Mutating a nanobody against Sm D2

The target is the eukaryotic small nuclear ribonucleoprotein Sm D2.

Target sequence: MAQAPNPTVDELEKKEEDEYRTGPLSVLTQSVKTNGQVLINCRNNHKLLARVKAFDRHCNMILENVKEMWTEIPKTGKGQKASRPVNKDRFVSKMFLRGDSVIMVLRNPK

Starting nanobody, numbered sequentially along the chain: DVQLQASGGGSVQAGGSLRLSCVASQNVVSKMIMGWYRQVPGSQRERVALIHDDVTDYAGSVEGRFTISRDNAKNSIYLQMNNLKPEDSAVYYCRASGLLDYWGQGTQVTVSS

A model of the two together, with the target as the first chain:
Amino acid sequence: MAQAPNPTVDELEKKEEDEYRTGPLSVLTQSVKTNGQVLINCRNNHKLLARVKAFDRHCNMILENVKEMWTEIPKTGKGQKASRPVNKDRFVSKMFLRGDSVIMVLRNPK
Amino acid sequence: DVQLQASGGGSVQAGGSLRLSCVASQNVVSKMIMGWYRQVPGSQRERVALIHDDVTDYAGSVEGRFTISRDNAKNSIYLQMNNLKPEDSAVYYCRASGLLDYWGQGTQVTVSS
């Protein structure tokens, strides 16, 4: 990984302001600003409904009040037809979400 | 100008402990996702541990042995490394990450069997 020169504090503040307004991270920025929920689709086919406390350019996130949701198909024996899907969820008060697990982030449609 | 200065590396026998420190020249530790990465020559840097506020994330190979922590008043993060193994030998870098990334110069850790 090539190392670029570190920016100054003033450059950091200006860059953050620009990203809040115009950059590709506007959904996450808006969630932090408004304390609003986002829906996150993850690569493990789990969905997270949560508030974003903090994030970075790699989509690493600190999430609060997380409802994690997923679907399981219970195993059946010996080539029988698959069981009906079962929806699962759990609550996590705070978590670190790695950006490499994120497929898509949506503002809560409410 | 954000500067990250890592220190605390050195040589230790397997099973030993070291504590790394990283101090930032600006008030970034409370605001950014902070972390430690490590690199062996010829390989990419690998994540060791990340922290923001009281939420942490560890690589599986170090979980239970390493502890990341922060001190916002000193604008610093730390890595307590216990039960060190030869495969932990690397240059350890601190990083501050937000809309931009900042890296320190690194500190060498060498673990001998």

Every structure and every effect on binding described here comes from computation, with nothing measured at the bench.

Round 1 makes two mutations in the binder's CDR3, S97->Y and Y102->W. S97 sits against the target's D56 and hydrogen bonds to it, while Y102 rests on the target's N6, P7 and L12. The variant underperforms the starting design in silico by a wide margin and has no reliable placement on the target. Both side chains grow, so crowding is plausible, though either could be responsible. The starting design remains the incumbent.

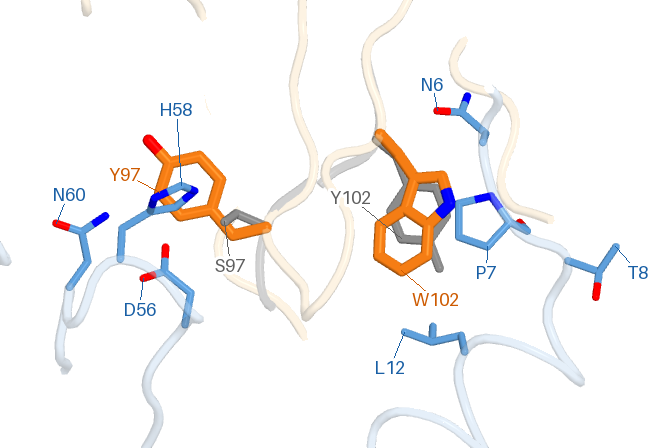
S97->Y and Y102->W near target D56, N6, P7 and L12, with old side chains in gray, new ones in orange and target residues in blue. The close-ups each come from a single predicted structure, whose polar contacts are dashed; the discussion ignores those that don't recur across predictions.

Round 2 pairs L100->R with Y102->F, again in CDR3. L100 lies against the target's P7, L12 and K15, and Y102 shares the first two. In silico this pair outperforms the incumbent and replaces it. Yet R100 only grazes the target's R57, and F102 makes no consistent contact, so the contacts do not explain the gain. An arginine might suit the acidic target helix nearby, but no salt bridge appears.

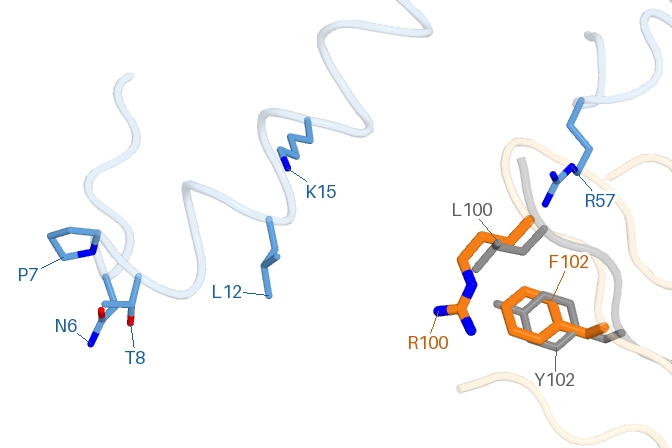
L100->R and Y102->F with target N6, P7, L12, K15 and R57.

Round 3 combines L50->R in CDR2 with S97->L. The binder's L50 leans on the target's F96, and S97 holds its hydrogen bond to the target's D56. The result underperforms badly in silico, and no dependable complex emerges. Arginine would bring positive charge to a hydrophobic contact near the target's R98, while leucine would put a nonpolar group against a carboxylate. Either could hurt, and neither is kept.

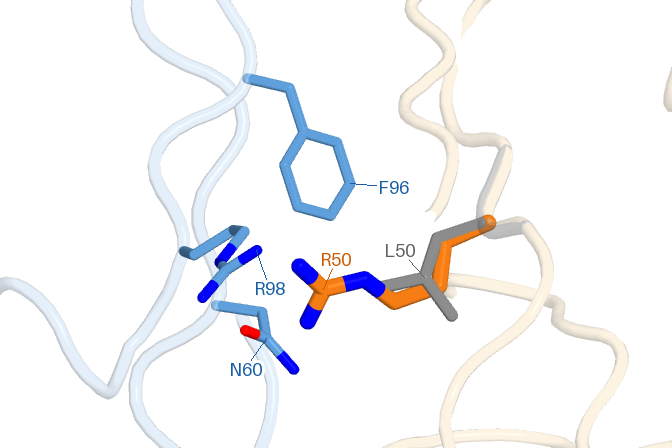
L50->R, overlaid on the incumbent's pose, with target N60, F96 and R98.

Round 4 tests D57->G alone, removing a CDR2 side chain that lies against the target's F96 and R98. The incumbent stays, since the variant underperforms it heavily in silico. The binding mode becomes uncertain. Glycine gives up both the packing and a negative charge beside the target's arginine, and it may loosen the backbone as well.

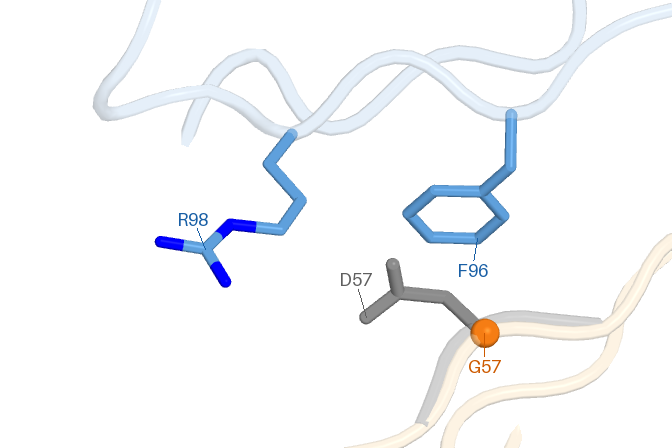
D57->G, overlaid on the incumbent's pose, with target F96 and R98.

Round 5 brings D57->M together with G98->D in CDR3. The binder's D57 contacts the target's F96 and R98, and its G98 makes a main-chain hydrogen bond with the backbone of the target's R57. This combination also underperforms severely in silico and is dropped. With no trustworthy structure, I can only infer that methionine misses the aspartate's charge, or that a new carboxylate fits poorly so near the target's D56.

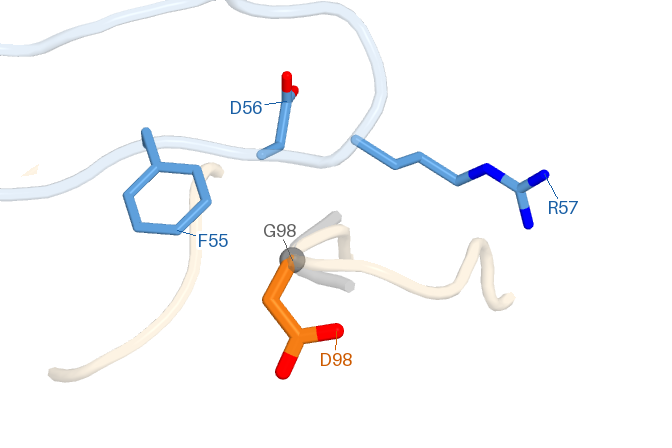
G98->D, overlaid on the incumbent's pose, with target F55, D56 and R57.

In round 6 the mutations are H52->V in CDR2 and R100->Q. H52 covers the target's A54 and I62, whereas R100 just brushes the target's R57. The pair underperforms by a long way in silico, leaving the incumbent in place. The nanobody has no convincing orientation. A short, branched valine may fail to cover what the ring did, although the loss of the arginine's charge could also contribute.

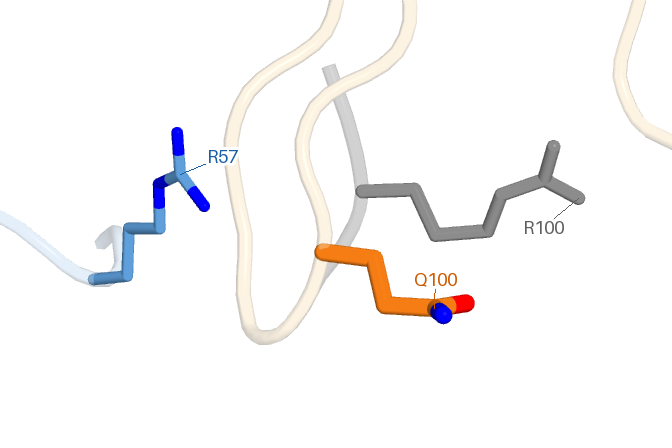
R100->Q with target R57.

Round 7 is the single mutation L50->M, at the binder residue resting on the target's F96. It outperforms the incumbent in silico and is carried forward. M50 keeps F96 and also reaches the target's N60. The likely reason is that a longer, unbranched side chain fills this spot better while staying hydrophobic, and its sulfur is a good partner for an aromatic ring.

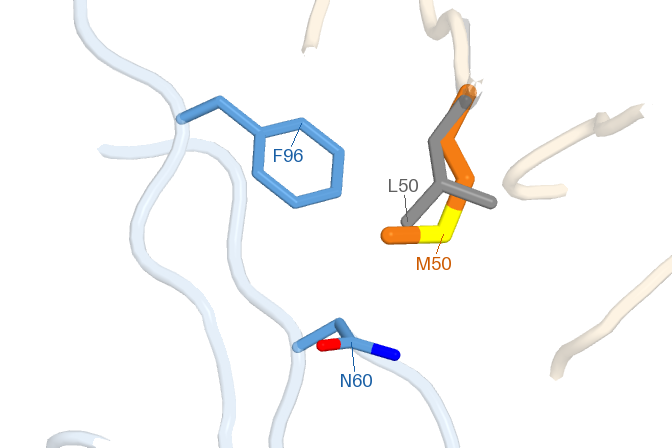
L50->M with target N60 and F96.

Round 8 tries S97->G and D101->N in CDR3. S97 hydrogen bonds to the target's D56, and D101 lies against the target's R57 and H58, with a hydrogen bond to the histidine. In silico the variant is about level with the incumbent, which is retained. G97 hardly meets D56, while N101 preserves the bond to H58. Unless the two effects cancel, neither the serine's hydroxyl nor the aspartate's charge is essential.

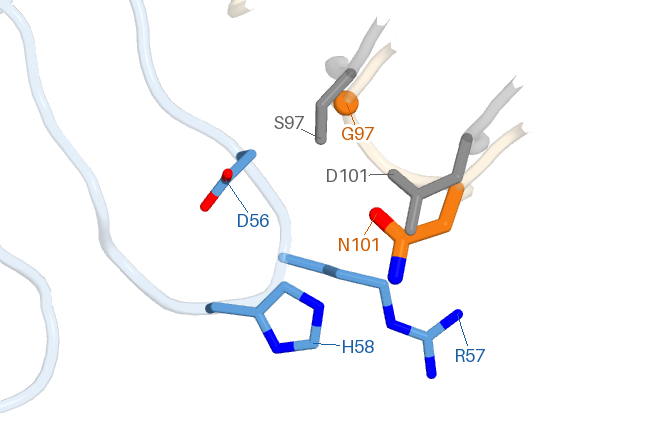
D101->N and S97->G with target D56, R57 and H58.

Round 9 changes two CDR2 residues, M50->Q and Y58->R. M50 sits on the target's N60 and F96, and Y58 makes only glancing contact with the target's R98. The variant falls far short, underperforming in silico, and is set aside. Its position on the target is unresolved. A polar amide on F96 and an added positive charge near R98 are both possible causes.

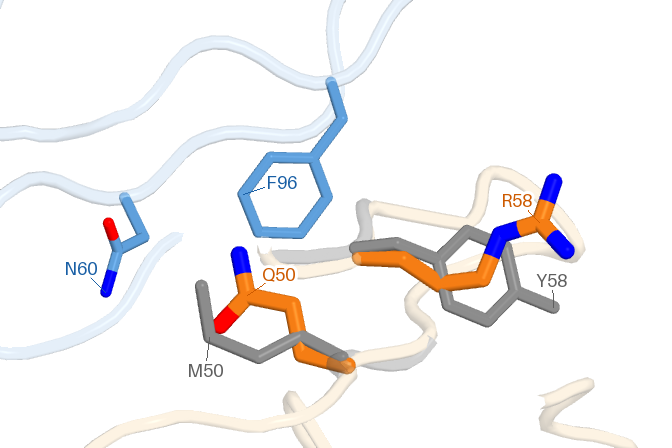
M50->Q and Y58->R, overlaid on the incumbent's pose, with target N60 and F96.

Round 10 takes M50->Q by itself, at the same contact with the target's N60 and F96. Alone, it still underperforms drastically in silico, so methionine stays. Again no credible complex forms. This mutation is enough to account for the previous round, leaving the effect of Y58->R unknown. Glutamine is roughly as long as methionine, which suggests that the site needs hydrophobic character as well as reach.

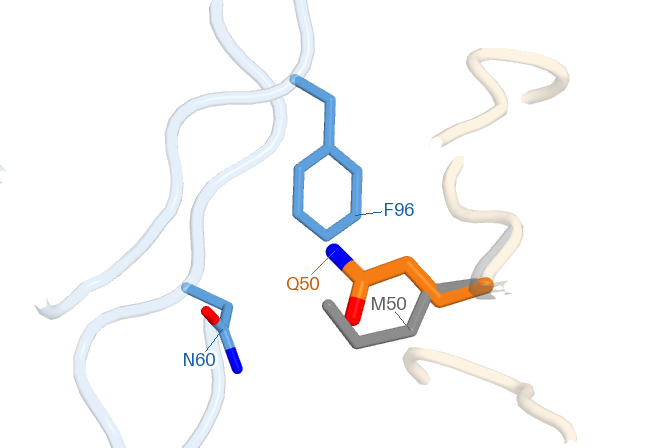
M50->Q, overlaid on the incumbent's pose, with target N60 and F96.

Round 11 introduces V55->L in CDR2 and L99->I in CDR3. V55 nestles among the target's I62, K94, M95 and F96, and L99 now lies on the target's Y20 and F55. The pair neither outperforms nor underperforms appreciably in silico and is not adopted. L55 keeps all of valine's partners, while I99 holds Y20 and trades F55 for E16. Both sites seem to tolerate a modest aliphatic reshaping.

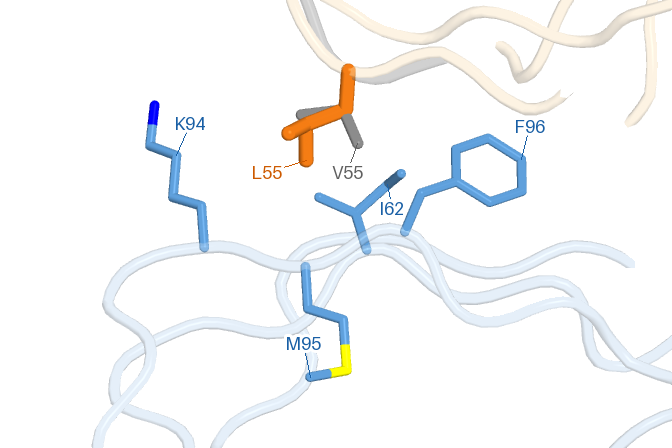
V55->L with target I62, K94, M95 and F96.

Round 12 makes D57->L. In this incumbent, the binder's D57 lies against the target's F96 and R98 and forms a salt bridge with the arginine. In silico the leucine variant underperforms by a large margin, and aspartate is kept. L57 still touches both target residues but cannot make the bridge. Together with the glycine result, this suggests that the charge matters beyond filling space, perhaps because it offsets the binder's framework R47, which also sits near R98 in the starting complex.

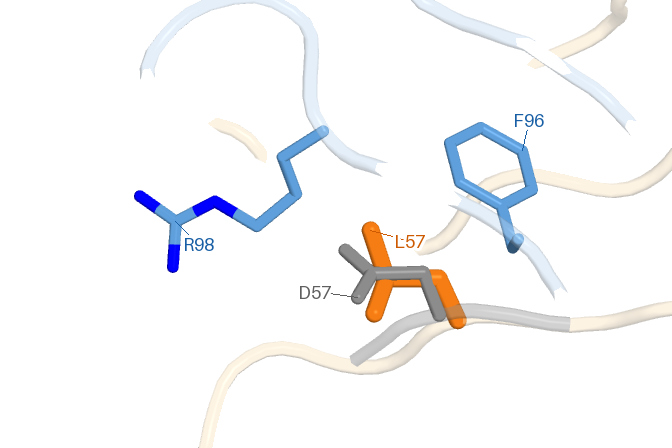
D57->L with target F96 and R98.

Round 13 couples V55->P with R95->K in CDR3. V55 contacts the target's I62, K94, M95 and F96, while R95 forms a salt bridge with the target's D56 and a hydrogen bond to its H58. The incumbent holds, as the pair underperforms sharply in silico. P55 loses M95, K95 loses the bridge and only skims H58, and the bridge from binder D57 to target R98 disappears too. Lysine probably cannot reproduce the guanidinium's two-way contact, and proline may distort CDR2, but their shares cannot be separated.

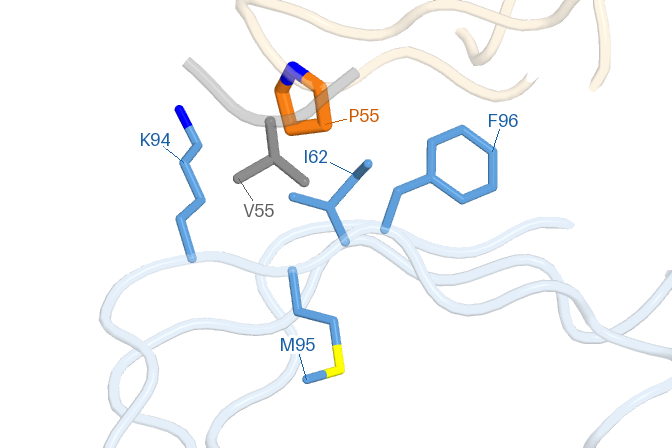
V55->P with target I62, K94, M95 and F96.

Round 14 joins I33->G in CDR1 with S97->F. I33 sits among the target's F55, D56, N60 and F96, and S97 bonds to that same D56. The variant greatly underperforms in silico and is discarded. The nanobody docks differently, with F97 on the target's L39, N41, K47 and L106, and G33 scarcely reaching L106. Removing a central hydrophobic side chain while adding a ring beside D56 probably spoils the original fit.

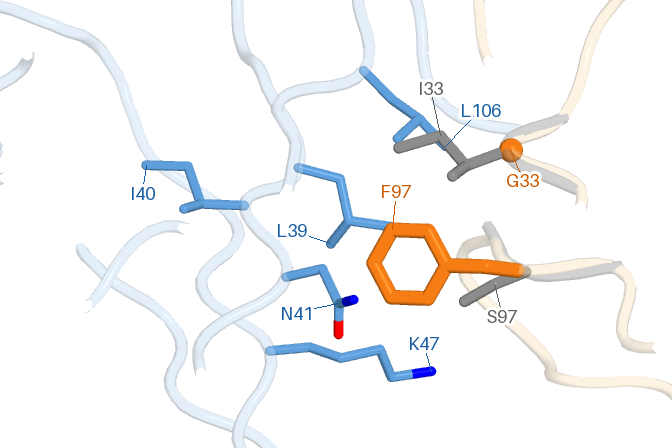
S97->F and I33->G in the variant's pose, with target L39, N41, K47 and L106.

Round 15 makes G98->Y and D101->S in CDR3. G98 pairs its backbone with that of the target's R57, and D101 contacts the target's R57 and hydrogen bonds to its H58. A steep drop follows: the variant underperforms in silico and is not kept. No well-defined complex is predicted. Tyrosine may obstruct the close backbone approach that glycine allows, or serine may be too short to reach H58.

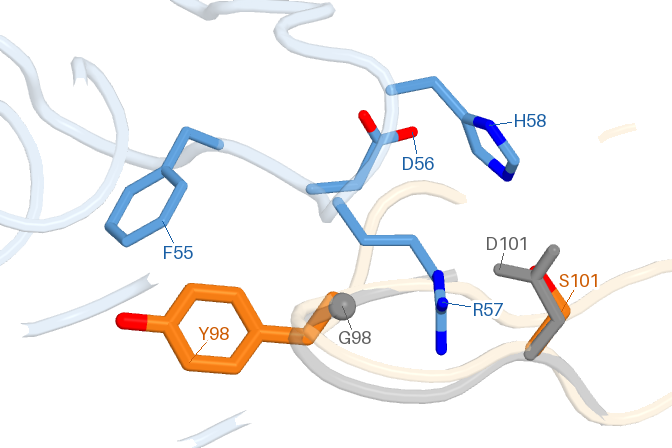
G98->Y and D101->S, overlaid on the incumbent's pose, with target F55, D56, R57 and H58.

Round 16 combines H52->Y with L99->F. The binder's H52 lies on the target's A54 and I62, and its L99 on the target's Y20 and F55. This variant outperforms in silico and becomes the incumbent. Y52 keeps both partners and adds the target's K53. F99 fits among the target's E13, E16, E17, Y20, L25 and F55, with backbone hydrogen bonds to E13 and R57. Elsewhere, the binder's R100 gains a backbone hydrogen bond to E13, and its V2 and Q26 pick up the target's V9 and T8, respectively. The larger rings probably fill their sites better and help seat the target's N-terminal helix, though neither mutation is tested alone.

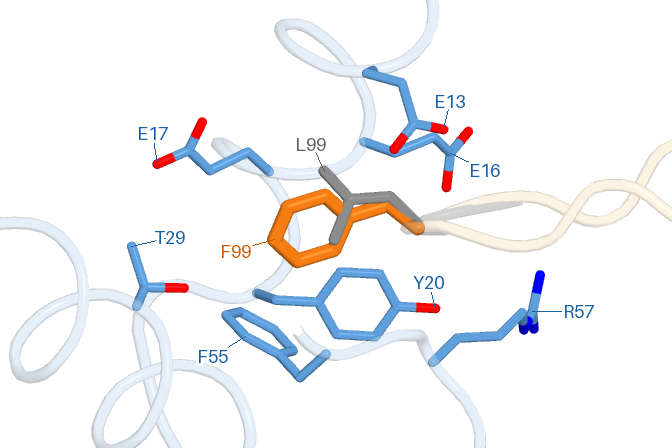
L99->F with target E13, E16, E17, Y20, F55 and R57.

That design is the best of the run, carrying L50->M, H52->Y, L99->F, L100->R and Y102->F. It far outperforms the starting nanobody in silico, although confidence in its predicted interface is only moderate.

Final sequence: DVQLQASGGGSVQAGGSLRLSCVASQNVVSKMIMGWYRQVPGSQRERVAMIYDDVTDYAGSVEGRFTISRDNAKNSIYLQMNNLKPEDSAVYYCRASGFRDFWGQGTQVTVSS

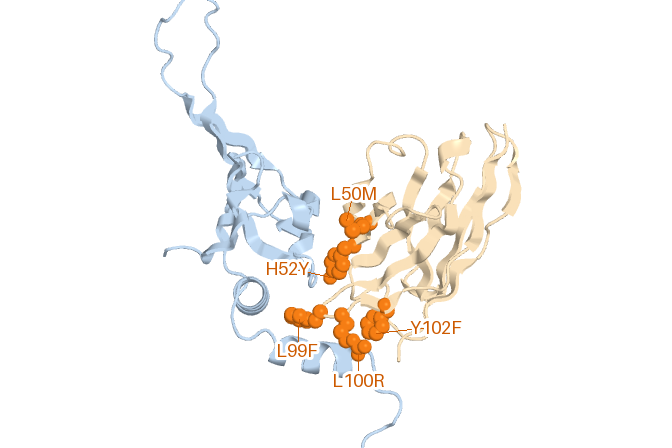
The final complex, with the target in pale blue, the binder in pale orange and side chains that differ from the start as orange spheres.

The predictions favor a binder that covers the target's strand surface around F55, I62 and F96 with hydrophobic side chains. That means methionine at binder position 50, valine or leucine at 55, and probably the original isoleucine at 33. Tyrosine at 52 and phenylalanine at 99 are favored as a pair, the latter lying between the target's N-terminal helix and its F55. R100 and F102 are likewise supported only together, and both end up against the target's L12.

Around this core, the predictions favor matched polar partners: binder D57 beside target R98, binder R95 against target D56 and H58, and aspartate or asparagine at binder position 101 for H58. In the final model, the binder's K31, D53 and D54 also pair with the target's D10, K53 and K94, respectively, though none of them is tested by mutation. CDR3 appears to need a small residue at 97 and glycine at 98, where the two backbones meet.

The clearest things to avoid are a polar side chain at binder position 50 and the loss of the aspartate at 57, each predicted to be very costly as a single mutation. Bulk at 97 or 98, proline at 55, lysine at 95 and smaller residues at 33 or 52 also look unfavorable, but that evidence comes only from paired mutations.